Mutating a minibinder against a PAS domain S-box protein

The binder covers a patch of β-sheet and its flanking helices on a PAS domain S-box protein from Isachenkonia alkalipeptolytica, a surface that mixes hydrophobic, polar and charged side chains.

The target sequence, possibly one domain of the protein: MGDVYTMTRENSYKDTDSYLNLLDNALIGVFHTTAEGKFLYVNKALANMFKYESPEDLISSINNIEKQLFARKQNRQELLEIVRSTGKLLNCEVEYLCKDGSTITALLNMQFKHDEEGNELFLEGFINDITFIKEKERAIMEREER

The starting design, a helical minibinder of 92 residues: SDDEDEEIKNLLDFLLDSVEDDDEDVKEQKKFIRKSFDKILNGDLTLEEFEKIKKELDEEMESGKFSFKLIFIFVVILSLIQENLLERELEQ

Predicted starting complex, target first:
Amino acid sequence: MGDVYTMTRENSYKDTDSYLNLLDNALIGVFHTTAEGKFLYVNKALANMFKYESPEDLISSINNIEKQLFARKQNRQELLEIVRSTGKLLNCEVEYLCKDGSTITALLNMQFKHDEEGNELFLEGFINDITFIKEKERAIMEREER
Amino acid sequence: SDDEDEEIKNLLDFLLDSVEDDDEDVKEQKKFIRKSFDKILNGDLTLEEFEKIKKELDEEMESGKFSFKLIFIFVVILSLIQENLLERELEQ
């Protein structure tokens, strides 16, 4: 459950305060979800990315990620099958619907966390917003196509 | 800038040091990540050269047995570098 996040906070609370702030400012959303598509944990960056007022606001507002957060019809069950068959989903492009009705393009990364008996506990993952990266790449490309 | 690259290198070292490496595979994976980013951060790469290296690294992450913690570190650092390179290109 958020092993990278937990390790960072436990390793050094004096020297890591600036690095924790830098990590939050890296704009990478971190989450845990049920297989059914309900958030168990989100960080501040993910709430901000989707334009919710807080992690608590995001968690309480979203009861089904596929129906409420996917801006285009995508089959979340197929994504879970990829995770189950290959161990993880990496850099899957998803268009997300924000609270205000705007959309972003992001890369979804997730895997199942398992208990000691091998049972699925939850999905853990992170989301990287690539909207501005795509805009900058397009601007550069248009400059070169004259 | 050089200051931004130094900050990214410090963050990378901090994040990698936080990952326990009792396992020999994890030690090798940490070495691979550190070497890869040393090349990128010290190399004065063009955007095209960065994209080529990024594609190779993404393929390695997909085919390798990297822990999710190490994949997270990889994605964080690549994102910061990519943003800096794109910003520098647009300022020209």

All structures and effects on binding described here are computed, not measured. Mutations are always in the binder, and each step is built on and compared with the current lead, initially the starting design.

1. What does F68I+E89Q do? It greatly reduces predicted binding. On the binder's fourth helix, Phe68 lies across target strand residues Asn109, Met110, Gln111, Glu124, Gly125 and Phe126, whereas isoleucine reaches only Met110, Gln111 and Phe126. Further along, Gln89 trades a salt bridge with target Arg143 for a hydrogen bond to target Glu144. Losing either the flat ring or the charge pair could be costly.

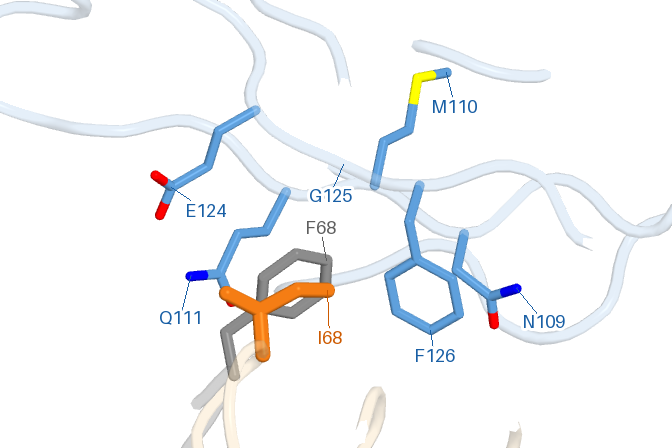
F68I beside target Asn109, Gln111 and Phe126, with the old side chain gray, the new one orange and target residues blue. The close-ups each come from a single predicted structure, whose polar contacts are dashed; the text goes by what most predictions agree on, which may be fewer bonds.

2. How does F68H+K69V fare? It ranks far lower. The binder has no reliable modelled placement, so its new contacts cannot be read. Its Lys69 has no consistent target partner to lose, which casts suspicion on the smaller, more polar ring at 68, though valine could also weaken the helix.

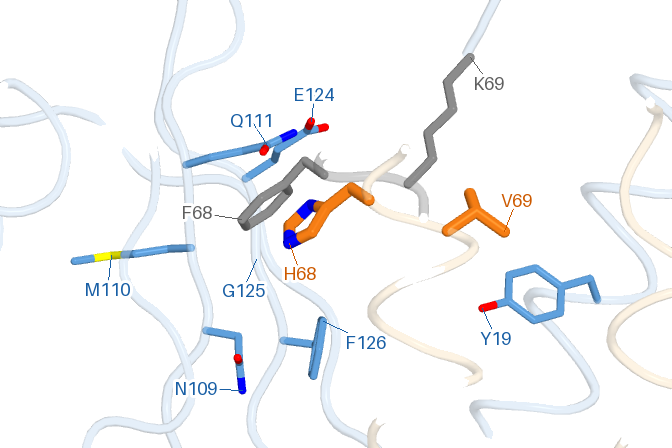
F68H+K69V with target Tyr19, Asn109, Gln111 and Phe126.

3. What follows from F14W+F68M+L90Q? The calculation strongly disfavors it and leaves the binding position uncertain. In the current lead, Phe14 on the first helix touches target Tyr19, Phe68 covers the sheet, and binder Leu90 rests against target Lys136, Ala139 and Ile140. Separate hydrophobic contacts change together, so no one mutation can be blamed.

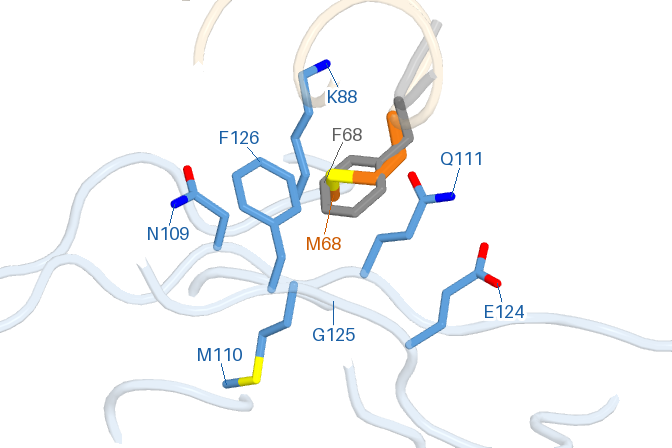
F68M with target Lys88, Asn109, Gln111 and Phe126.

4. Does N10S change anything? Predicted binding is essentially unchanged. Asn10, on the binder's first helix, only grazes target Tyr19, while serine packs against it and makes a backbone hydrogen bond. The added contact brings no clear benefit and is not kept.

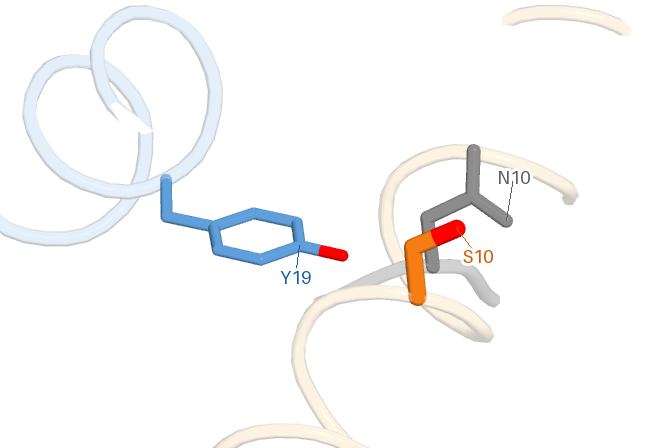
N10S beside target Tyr19.

5. Where does F72H+L90A rank? It ranks far lower, with no dependable arrangement of the complex. Binder Phe72 sits among target Leu23, Ile28, Val30 and Phe126, a greasy site that probably suits polar histidine poorly. Alanine also removes most of the side chain with which binder Leu90 meets the target's last helix. Either may contribute.

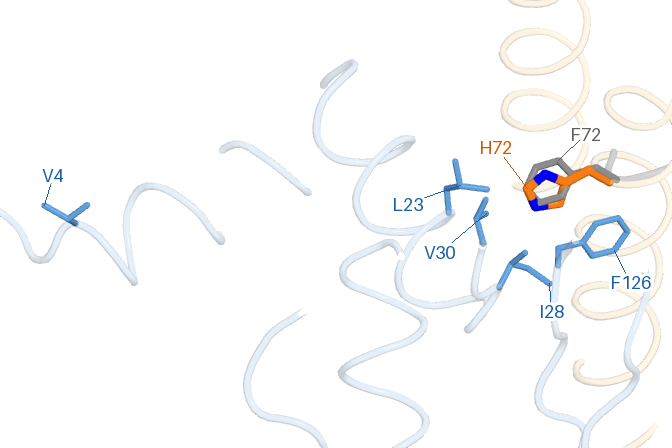
F72H with target Leu23, Ile28, Val30 and Phe126.

6. What is the effect of L11V? The design performs about the same in silico, and the current lead stays. Valine touches target Tyr19 and Leu22 just as leucine does, suggesting that a smaller hydrophobic side chain suffices at this first-helix position.

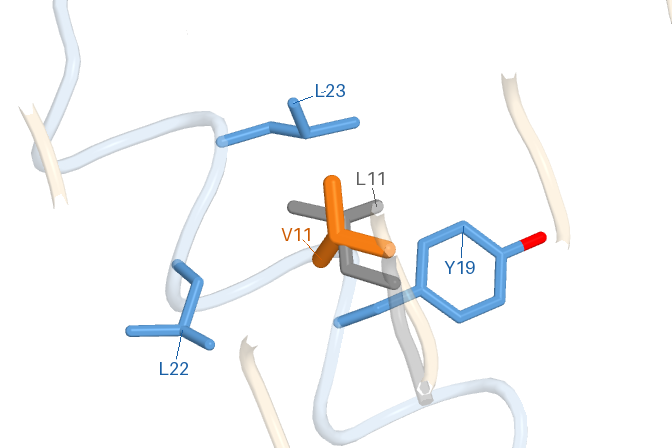
L11V with target Tyr19, Leu22 and Leu23.

7. How does V19I compare? It ranks about level and is not adopted. Neither side chain at this binder loop position holds a lasting contact with the target. The hydrogen bond from binder Ser79 to target Asn128 disappears without evident cost.

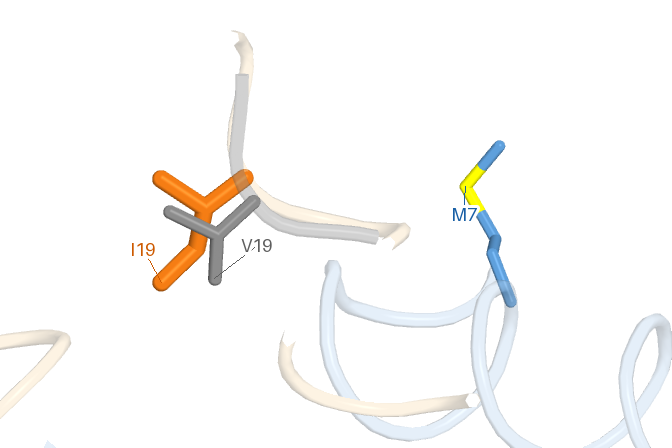
V19I with target Met7.

8. What comes of R34K+F72M? Predicted binding is improved, and this becomes the current lead. Position 34, on the binder's second helix, has no stable target contact before or after. Met72 keeps target Ile28 and Phe126 but gives up Leu23 and Val30, so the contacts do not explain the gain. Flexible methionine may fit more easily while staying hydrophobic, unlike histidine, but its effect is not isolated.

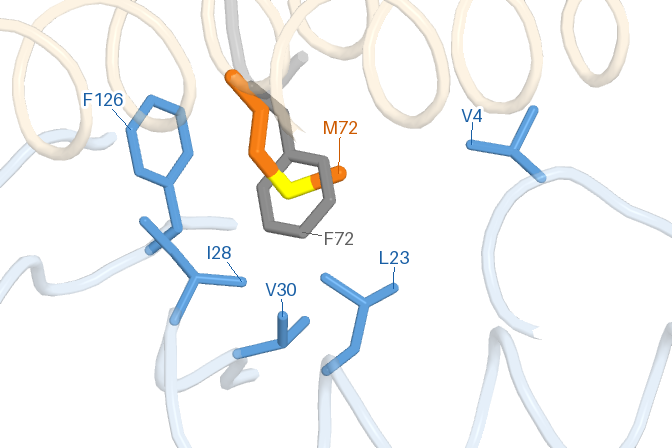
F72M with target Leu23, Ile28, Val30 and Phe126.

9. How does E51R+V75Q+V76P perform? It outperforms the current lead in silico, and all three mutations carry forward. Replacing Glu51 on the binder's third helix removes a negative charge near target Glu137, though arginine finds no steady partner. Where Val75 touches target Phe126 and Asn128, the longer Gln75 hydrogen-bonds to target Asn91 and Asn109 and lies against Leu107 and Asn128. Pro76 keeps valine's contact with target Ile28, although proline often strains a helix. Less repulsion and new hydrogen bonds are both plausible contributors.

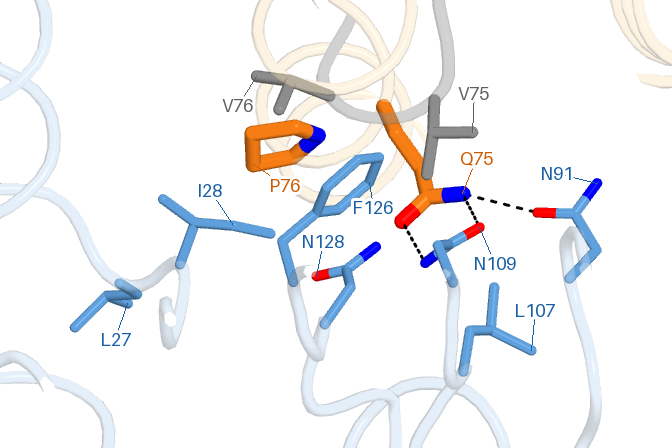
V75Q+V76P with target Ile28, Asn91, Leu107, Asn109 and Asn128.

10. What happens with F68V+L90F? Predicted binding is sharply reduced. Val68 keeps target Gln111 and Phe126 and picks up Lys88, but loses target Leu90, Asn109, Met110 and Gly125. Binder Phe90 gains a backbone hydrogen bond to target Arg143 while letting go of Lys136. The binder shifts, and its Glu83 loses a salt bridge to that same lysine. Both ends of the fourth helix seem to fit less well.

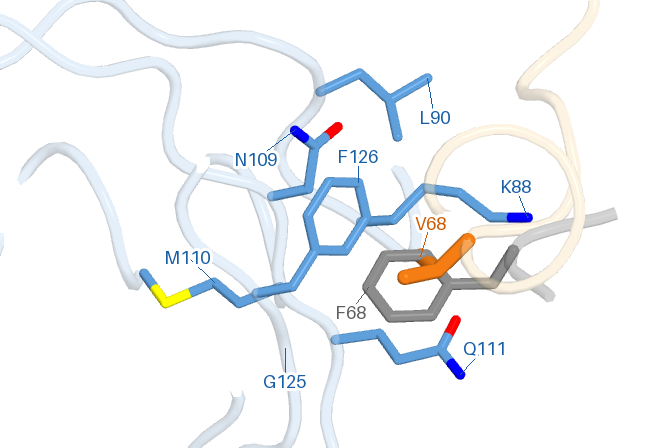
F68V with target Lys88, Leu90, Asn109, Gln111 and Phe126.

11. How does the calculation treat L15I+E89A? It disfavors the pair. On the binder's first helix, Ile15 retains target Tyr19 but loses Leu22. Ala89 preserves the backbone hydrogen bond to target Arg143 but no longer reaches Ile140. The lost packing may outweigh gains elsewhere, including a backbone hydrogen bond between binder Ser18 and target Thr16.

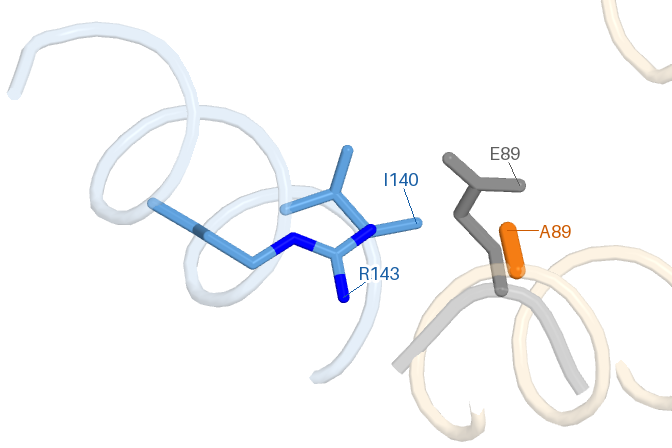
E89A with target Ile140 and Arg143.

12. Where does D58W+I71D+E87R land? It ranks lower. Trp58 on the third helix packs against target Asn91, which aspartate only brushes. Asp71 gains a salt bridge with target Lys88 but loses isoleucine's contact with target Leu90. With the charge reversed at 87, both that position and binder Glu83 lose their salt bridges to target Lys136. The new contacts apparently fail to repay these losses.

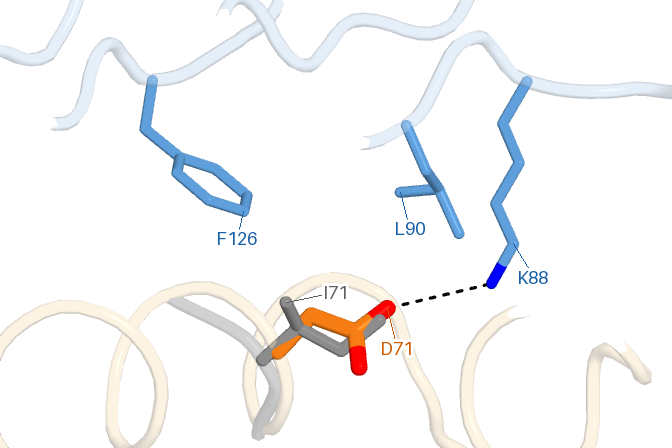
I71D with target Lys88, Leu90 and Phe126.

13. What does F68I+L86F+Q92M yield? It underperforms in silico by a wide margin. Ile68 loses target Leu90 and Gly125, Phe86 meets the same residues as leucine, and terminal Met92 drops a backbone hydrogen bond to target Arg143. The binder moves, breaking the hydrogen bonds from Gln75 to target Asn109 and from Gln82 to target Glu137. As in step 1, removing the ring at 68 is a likely but unproven cause.

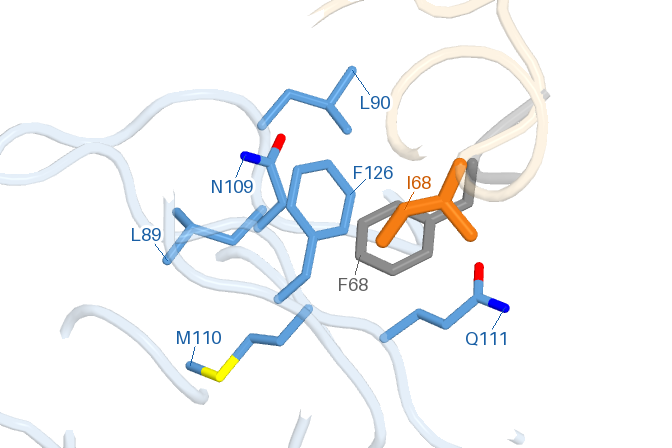
F68I with target Leu90, Asn109, Gln111 and Phe126, the old binder laid onto the new pose.

14. What difference does I71V make? The calculation favors it, making it the current lead. Valine touches target Leu90 and Phe126 as isoleucine does, while binder Asp58 and Glu62 gain hydrogen bonds to target Asn91. The smaller side chain may let the third helix settle closer, evidently offsetting the loss of Glu87's packing against target Lys136 and Gln92's backbone bond to target Arg143.

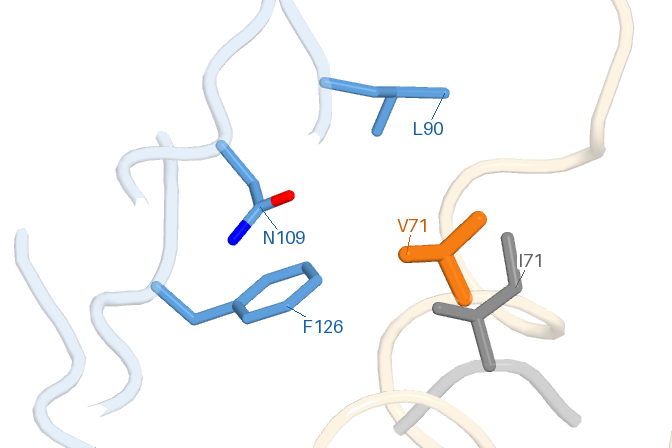
I71V with target Leu90, Asn109 and Phe126.

15. How does I73V+Q82L+Q92N turn out? Predicted binding is reduced. Binder positions 73 and 92 have little or no target contact in either form. Leu82 still touches target Ile133 but cannot make glutamine's hydrogen bond to Glu137, the likeliest source of the decline. The binder also shifts, and its Glu62 loses the bond to target Asn91.

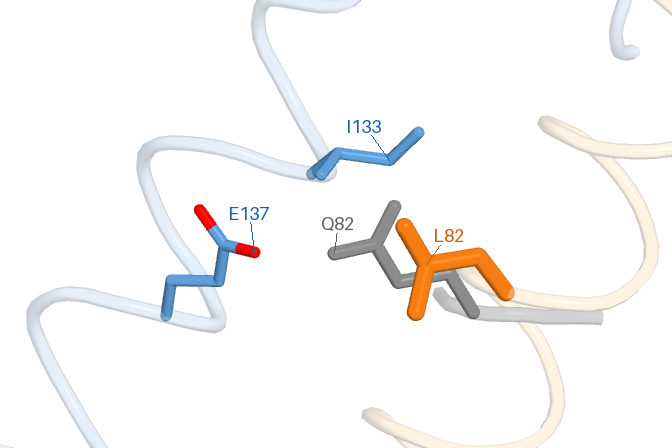
Q82L with target Ile133 and Glu137.

16. What about V71T? It underperforms the current lead in silico. Threonine resembles valine in shape but has a hydroxyl in place of a methyl group. It keeps target Phe126 and loses target Leu90, as aspartate does in step 12. Hydrogen bonds from binder Asp58 and Glu62 to target Asn91 vanish, as does one from binder Gly64 to target Lys88. The position appears to need hydrophobicity as well as small size.

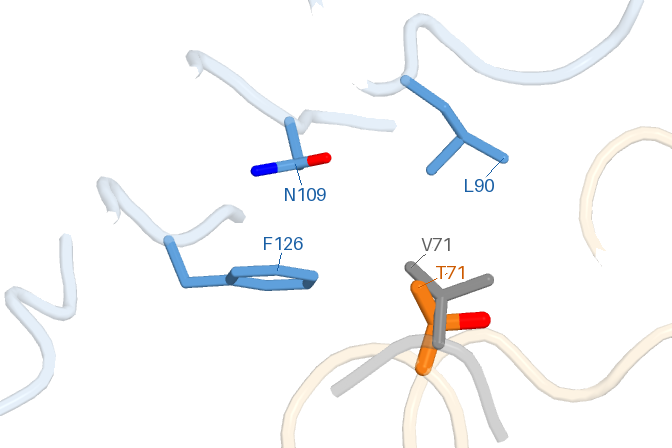
V71T with target Leu90, Asn109 and Phe126.

17. Does D17K+E87D alter the ranking? It ranks about the same, so the current lead stands. Position 17 on the first helix has no regular target partner with either charge. Asp87 keeps the salt bridge to target Lys136 and also packs against it, suggesting that negative charge matters more here than length.

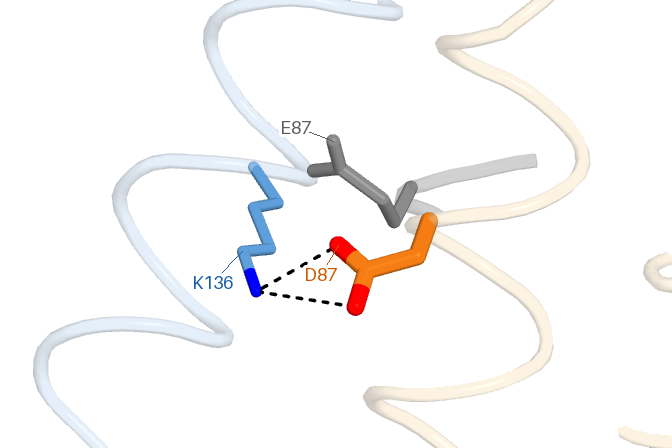
E87D beside target Lys136.

The best design overall comes from step 14. It carries R34K+E51R+I71V+F72M+V75Q+V76P, has a confidently modelled interface, and ranks far higher than the start in predicted binding.

Its sequence: SDDEDEEIKNLLDFLLDSVEDDDEDVKEQKKFIKKSFDKILNGDLTLEEFRKIKKELDEEMESGKFSFKLVMIFQPILSLIQENLLERELEQ

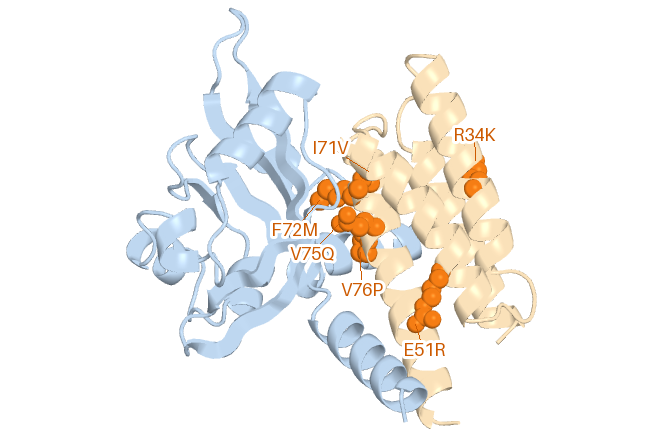
The final complex, with the target pale blue, the binder pale orange and side chains that differ from the start as orange spheres.

The predictions favor a binder whose fourth helix carries the interface. Against the target's sheet, they prefer phenylalanine at 68: every design replacing it ranks far lower, although each has other mutations too. The clearest evidence is at 71, where small, hydrophobic valine outranks both isoleucine and threonine. Hydrophobic methionine at 72 and glutamine at 75, which bonds to target Asn91 and Asn109, belong to favored combinations, as do proline at 76 and removal of the acid at 51. Binder Asp58 and Glu62 add hydrogen bonds from the third helix.

Along the target's last helix, the predictions favor a hydrogen-bonding side chain at binder position 82, acids at 83 and 87 facing target Lys136, and leucines at 86 and 90 with glutamate at 89 around target Ile140. These preferences rest mostly on combined mutations and modelled contacts. The changes to avoid are removing the phenyl ring at 68, placing polar groups at 71 or 72, and setting a positive charge opposite target Lys136.